Researcher: The target is a CENP-V/GFA domain-containing protein from Caulobacterales: MSQPAEPFSATGRCLCGQVSWGVTGRLPPVGFCHCSQCRRVSGTGSNAVLSVKADRLVWLSGETALKAYALPSGWSTTFCETCGCPTPHLGPHGRWFVPAGSLDDQPDLAIAGHIFVADKPGWAVIGDEAPRFPAWPPKA

The starting design is an 84-residue minibinder: GFKYPENPSPKELRESLGRYLEENGAENISPEELLYMLMSNAANPQEMLELMFIAYEIMQEEGPGKKMAQYILDVADEKIKAAQ

The predicted pose of the binder on its target:
Amino acid sequence: MSQPAEPFSATGRCLCGQVSWGVTGRLPPVGFCHCSQCRRVSGTGSNAVLSVKADRLVWLSGETALKAYALPSGWSTTFCETCGCPTPHLGPHGRWFVPAGSLDDQPDLAIAGHIFVADKPGWAVIGDEAPRFPAWPPKA
Amino acid sequence: GFKYPENPSPKELRESLGRYLEENGAENISPEELLYMLMSNAANPQEMLELMFIAYEIMQEEGPGKKMAQYILDVADEKIKAAQ
């Protein structure tokens, strides 16, 4: 069974380059969370990520240099131990959250939507028409 | 129409939605309502984001209402199992 050279549709890395990864297959859209936890991790108005199925992310370097932080709710993040940059981390439904801004190339990607828009700071502007969800879904 | 239980546990959601779907199918629940039900299963905003991506993919397929309803039941089943 031969393996194709350079099968990645995207690659990404942390700021210092110690941690790097590739993504195979069709690139998924970008999604945004504007909640306060995501704003603190990203340092800006939202966290922008791709959701990549578990078998489509390949570590190229530095998987052993990751650190994690988790809240009791199950919210978690991983980051490079050296430079602090967020890195891909696995969510509870078997998908990687991949920081969109860390991709080496920046193709135009569709936007799946925005959650917790009610927490968005006034200085951050949403410039797309993708669905916006203000907060937790309302009760039926 | 379907009446979504107030603050349902995963077990309550599994039973009420499952029974409704067996009797009525998913056609009488709007895709928007199903999306909210799916996302309401999230334990935190990060999980909600992951479920939003899954919903986005389902909405690109034919028959998204039925597929979304089944996925809601699957997530409820997973959470019931995890709580044991």

Where does it sit?

Modeller: Its third helix lies across target strands bearing Val49, Trp75 and Phe97, between the His93 loop and Ile115. Its second helix meets target Phe133 and Pro137. All structures and binding outcomes here are computed, not measured.

Researcher: What happens with valine in place of the binder's Ile80?

Modeller: The mutant ranks higher and becomes the working design. Neither residue, in the fourth helix, steadily touches the target. Binder Tyr4 gains a backbone hydrogen bond to target Ala140, but the link to this edit is unclear.

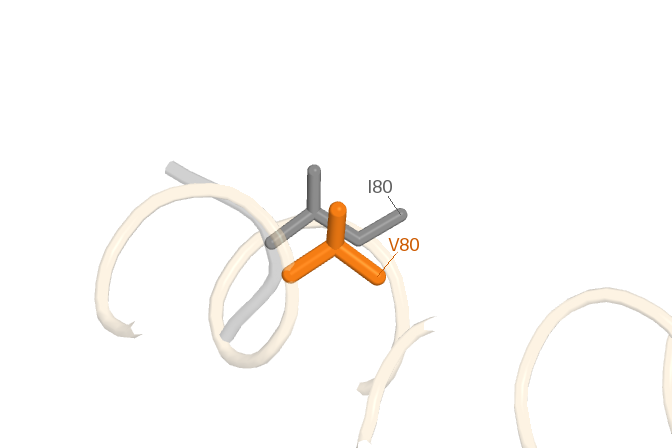
Valine in place of Ile80, with no target residue close enough to draw; close-ups show old side chains gray, new ones orange and target residues blue. Each close-up shows one of several predicted models, with close polar atoms joined by dashes; some don't hold up in repeat predictions, and the text doesn't count them.

Researcher: And isoleucine in place of Glu32, tryptophan in place of Met39 and leucine in place of Asn41?

Modeller: Predicted affinity rises, and these second-helix edits carry forward. Met39 meets only target Phe133, whereas tryptophan also reaches Ile115 and Pro137, plausibly covering more of that nonpolar patch. Ile32 grazes the same phenylalanine, Leu41 makes no lasting contact, and binder Tyr4 loses its new hydrogen bond. No edit can be credited alone.

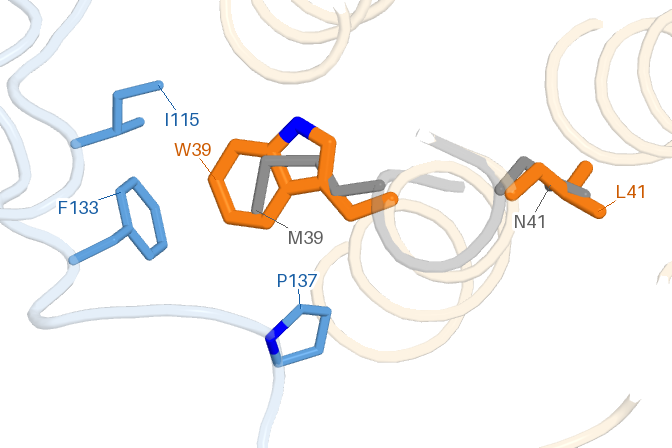
Tryptophan in place of Met39 and leucine in place of Asn41, with target Ile115, Phe133 and Pro137.

Researcher: What about methionine in place of Tyr4, tyrosine in place of Pro45 and phenylalanine in place of Gln46?

Modeller: Predicted affinity falls sharply. At the start of the third helix, Pro45 nestles against target Cys35, Phe116 and Trp136; tyrosine keeps only Trp136. Phenylalanine cannot make Gln46's hydrogen bonds to target Ser76 and His89, and Met4 lets go of target Ala140. The rings may be too bulky here.

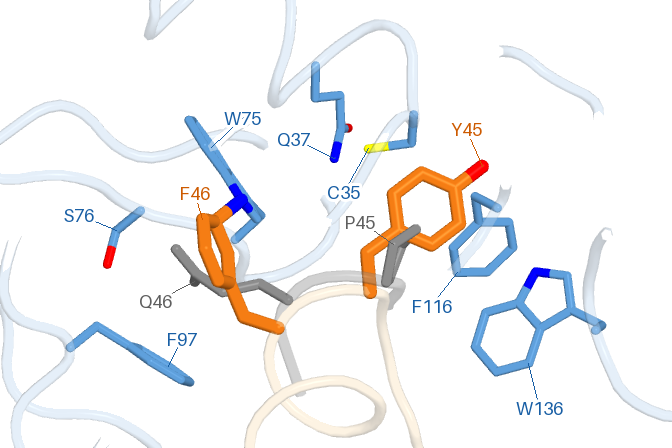
Phenylalanine in place of Gln46 and tyrosine in place of Pro45, with target Cys35, Trp75, Ser76, Phe97, Phe116 and Trp136.

Researcher: Asparagine in place of Tyr36, lysine in place of Ala43 and phenylalanine in place of Met52?

Modeller: The ranking hardly moves, so the working design stays. Asn36 loses tyrosine's contacts with target Phe133 and Pro138, while Phe52 adds Phe133 to methionine's Ala112 and Gly113. Loss and gain may cancel. Position 43 only brushes the target either way.

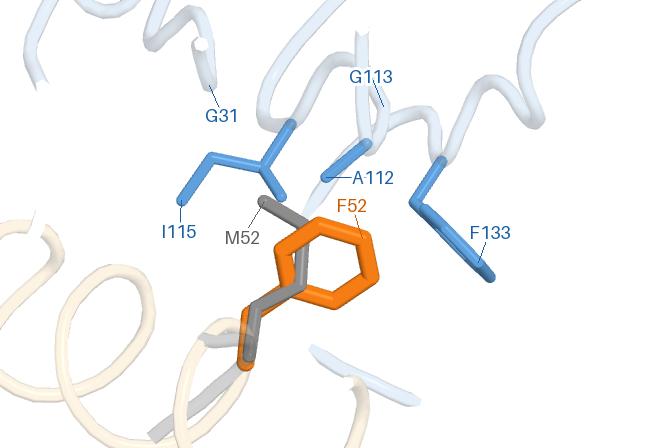
Phenylalanine in place of Met52, with target Ala112, Gly113 and Phe133.

Researcher: Glycine in place of Ala42, arginine in place of Glu50 and phenylalanine in place of Leu51?

Modeller: This mutant ranks far lower. Glu50, in the third helix, hydrogen-bonds to the backbone of target His93 and Arg95. Arginine loses those bonds and brings positive charge near Arg95, a likely mismatch. Phe51 also leaves target His93, and Gly42 gives up a light touch on target Trp136.

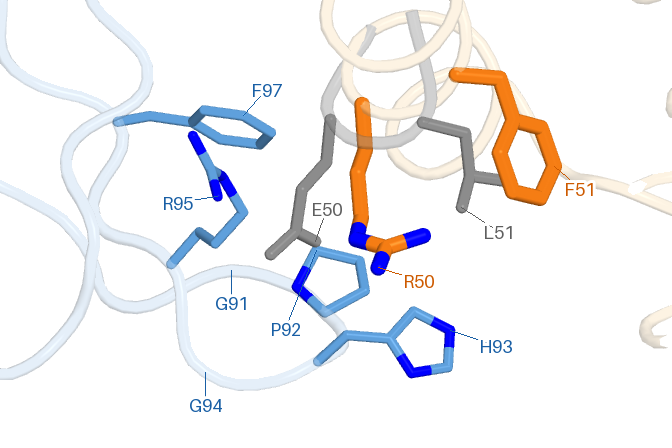
Arginine in place of Glu50 and phenylalanine in place of Leu51, with target His93, Arg95 and Phe97.

Researcher: How about leucine in place of Ala43, tyrosine in place of Glu47 and glutamate in place of Met52?

Modeller: They are predicted to destabilize the complex severely, and no reliable placement emerges. The edits remove Glu47's hydrogen-bonding carboxylate from target His93 and put a charge where Met52 meets target Ala112 and Gly113. Either could matter, but there are no new contacts to judge by.

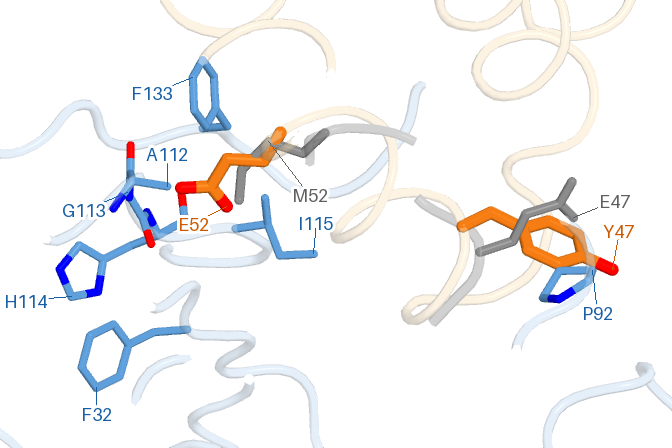
Glutamate in place of Met52 and tyrosine in place of Glu47, with target Pro92, Ala112 and Gly113.

Researcher: Lysine in place of Tyr36, leucine in place of Trp39 and glutamine in place of Phe53?

Modeller: Predicted affinity is much lower. Phe53 rests on target Val30, Gly31 and Val49 through Ser51. Glutamine finds backbone hydrogen bonds but covers less of that surface, and positions 36 and 39 retain only target Pro137. Losing so much aromatic packing probably outweighs the new bonds.

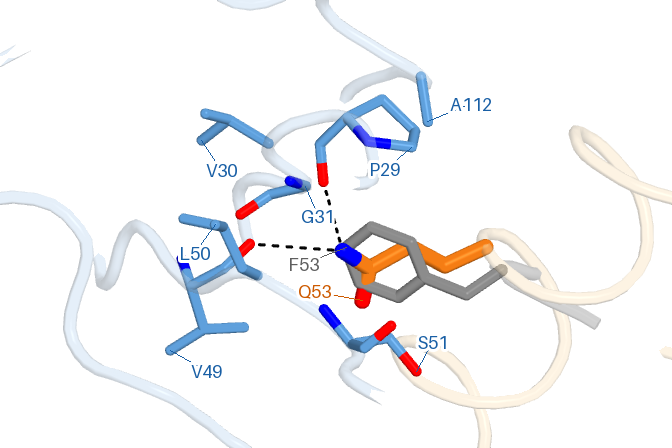
Glutamine in place of Phe53, with target Pro29, Val30, Gly31, Val49, Leu50 and Ser51.

Researcher: Histidine in place of Tyr4, valine in place of Leu49 and aspartate in place of Glu50?

Modeller: These are expected to reduce affinity greatly. Aspartate keeps the charge but loses the bonds to the target's His93 and Arg95 backbone, suggesting that reach matters. Valine trades leucine's contacts with target Gly31 and Val49 for Cys33, and His4 detaches, so the cause may be shared.

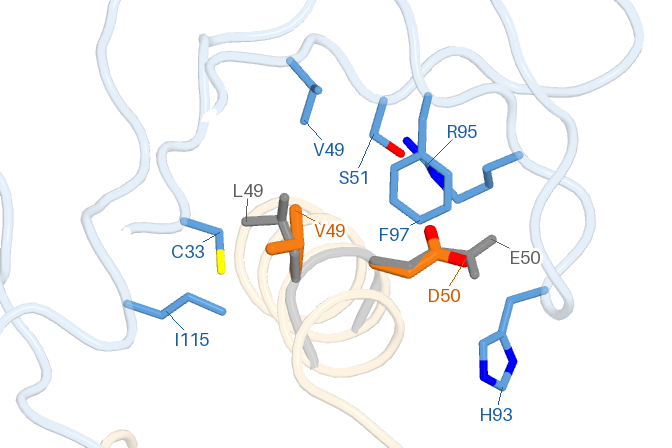
Aspartate in place of Glu50 and valine in place of Leu49, with target Cys33, Val49, His93, Arg95 and Phe97.

Researcher: Glycine in place of Pro8?

Modeller: Predicted affinity is about the same, and proline stays. This loop position has no steady target contact with either residue.

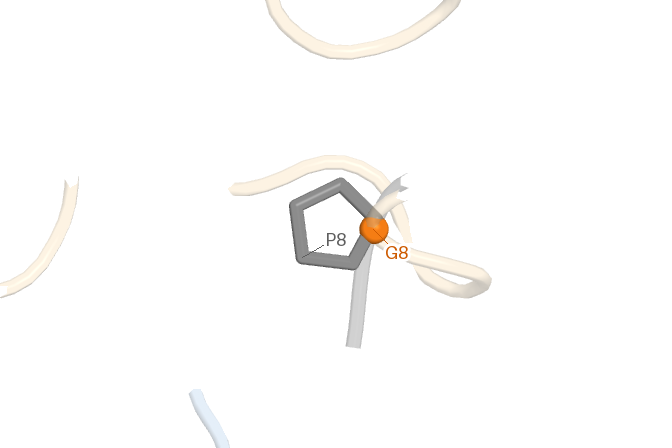
Glycine in place of Pro8, with no target residue near enough to show.

Researcher: Glutamate in place of Met59, aspartate in place of Gly63 and threonine in place of Tyr71?

Modeller: Together they are expected to enhance affinity, and they join the working design. None of the new residues holds onto the target. Tyr71's faint contact with target His93 disappears, and binder Tyr4 shifts from target Ala140 to Lys139. The contacts don't explain the gain.

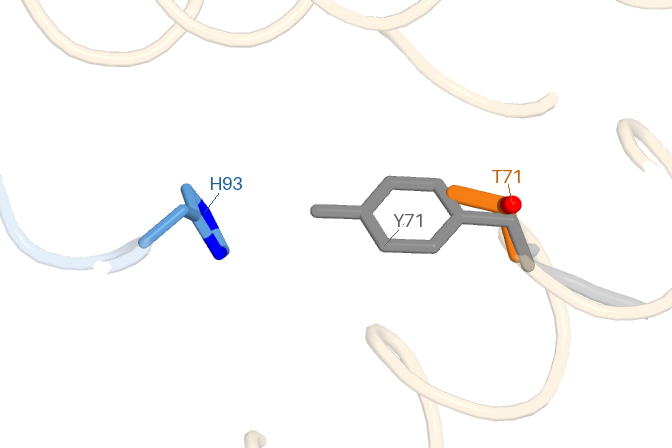
Threonine in place of Tyr71, with target His93.

Researcher: Histidine in place of Tyr56?

Modeller: It ranks about level and isn't adopted. Either ring lies against target Pro29 and Ala112, so the smaller one seems sufficient.

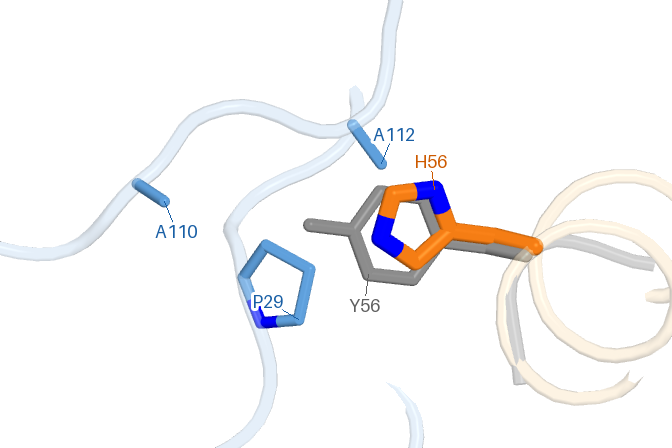
Histidine in place of Tyr56, with target Pro29, Ala110 and Ala112.

Researcher: Tyrosine in place of Glu47, glutamate in place of Met48 and tryptophan in place of Glu57?

Modeller: Predicted affinity falls steeply, with no trustworthy arrangement of the complex. Met48 sits among target Ile115, Phe116 and Trp136, where burying a charge would likely be costly. The glutamates that pair with target His93 and Arg95 go too, so the cause is uncertain.

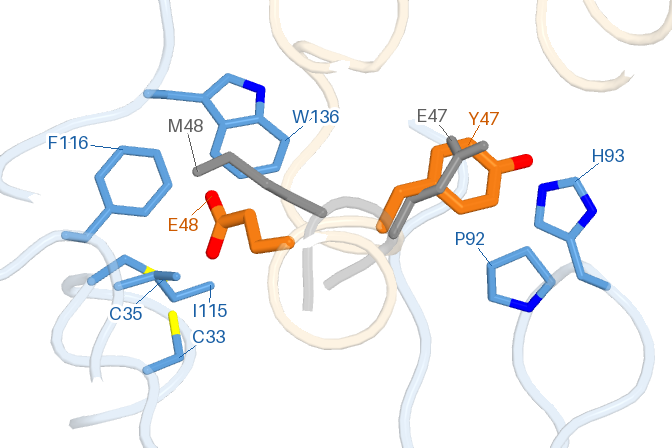
Glutamate in place of Met48 and tyrosine in place of Glu47, with target His93, Ile115, Phe116 and Trp136.

Researcher: Phenylalanine in place of Ala42?

Modeller: That edit alone ranks far lower. Both residues touch target Trp136, but binder Tyr36 now loses target Phe133 and Pro138, and binder Tyr4 loses target Lys139. A large ring in this loop may pry the neighbouring helix away.

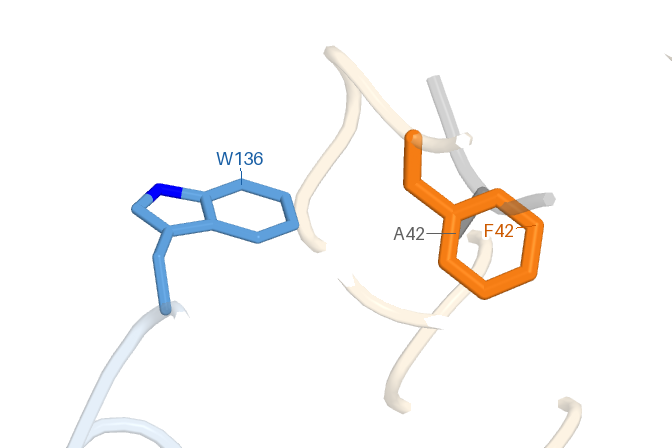
Phenylalanine in place of Ala42, with target Trp136.

Researcher: Leucine in place of Gln46, glutamine in place of Glu47 and leucine in place of Ile54?

Modeller: Predicted affinity is far lower. Leu46 still lies against target Trp75 and Phe97 but cannot hydrogen-bond to the Ser76 backbone. Gln47 loses target His93, and Leu54 leaves both His93 and Arg95. Similar size apparently doesn't make up for changed polarity and branching.

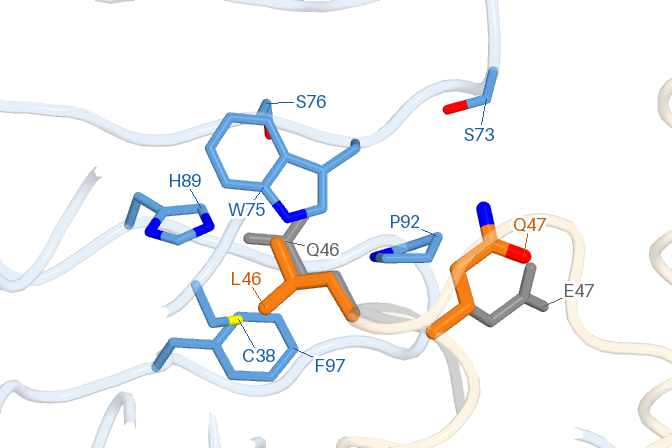
Leucine in place of Gln46 and glutamine in place of Glu47, with target Trp75, Ser76, Pro92 and Phe97.

Researcher: Phenylalanine in place of Trp39?

Modeller: Predicted affinity holds roughly steady, and tryptophan remains. Phenylalanine keeps target Phe133 and Pro137 but misses Ile115, which suggests that extra reach is dispensable.

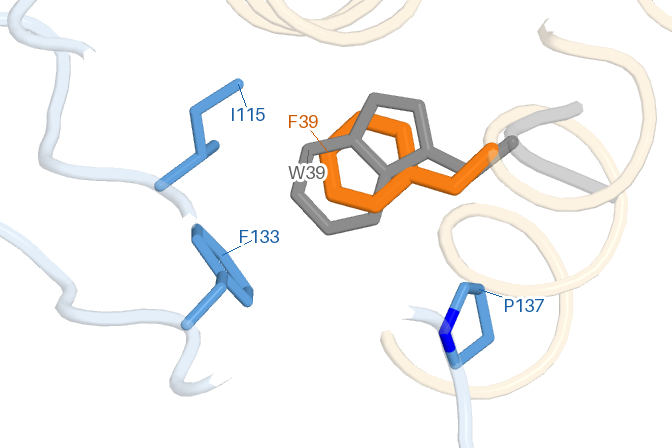
Phenylalanine in place of Trp39, with target Ile115, Phe133 and Pro137.

Researcher: Tryptophan in place of Tyr4, arginine in place of Glu50 and phenylalanine in place of Glu57?

Modeller: The combination is predicted to destabilize the complex strongly. Arg50 holds only target His93, while Phe57 exchanges the salt bridge with target Arg95 for contact with Pro29. Trp4 comes away from target Lys139. Arg95 is left without its acidic neighbours, a probable cost.

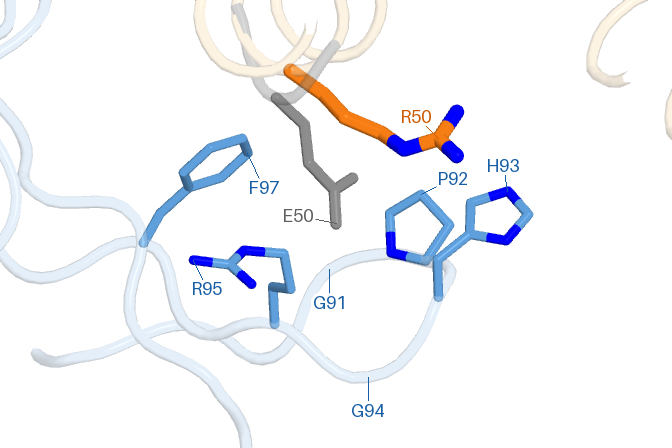
Arginine in place of Glu50, with target Gly91, His93, Arg95 and Phe97.

Researcher: And arginine in place of Glu50 by itself?

Modeller: Predicted affinity falls, though less than in the combinations. Arginine hydrogen-bonds to target His89 and the Arg95 backbone but loses His93, and binder Glu47 no longer packs against that loop. Glutamate's charge and shape seem the better match.

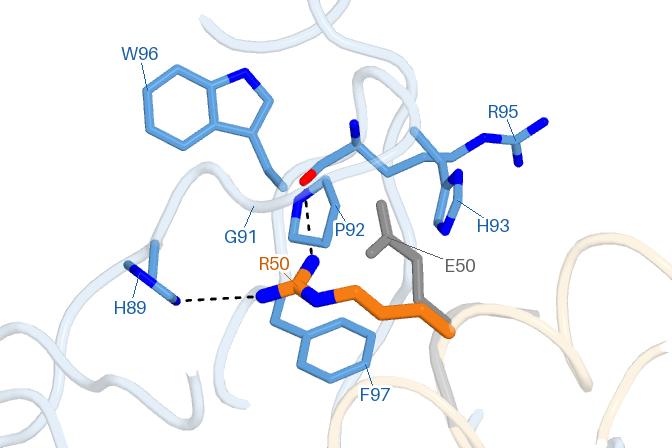
Arginine in place of Glu50, with target His89, Pro92, His93 and Arg95.

Researcher: Which design is best overall?

Modeller: The working design, with Ile32, Trp39, Leu41, Glu59, Asp63, Thr71 and Val80. It ranks far higher than the start, and its interface is confidently predicted: GFKYPENPSPKELRESLGRYLEENGAENISPIELLYMLWSLAANPQEMLELMFIAYEIEQEEDPGKKMAQTILDVADEKVKAAQ

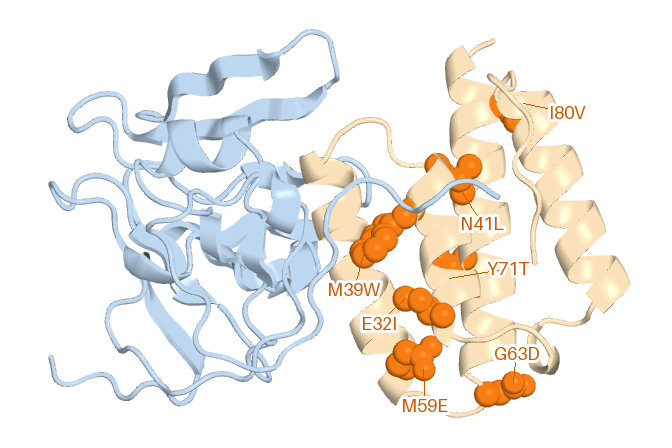
The final complex, with the target pale blue, the binder pale orange and side chains that differ from the start as orange spheres.

Researcher: What does this target want from a binder?

Modeller: The predictions favor keeping the third helix's binding face. That means compact Pro45, nonpolar Met48, Leu49 and Met52, and aromatic Phe53 against the target's hydrophobic surface. Beside them, Gln46 bonds to the backbone of target Ser76, and Glu47, Glu50 and Glu57 engage target His93 and Arg95. On the binder, they also favor an aromatic at 39 and a small residue at 42, while 56 accepts tyrosine or histidine.

Avoid a large ring at 42 and arginine at 50, each unfavorable alone. Charges at 48 or 52, and lost hydrogen bonds at 46 or 47, also look risky, though that evidence comes only from combined edits.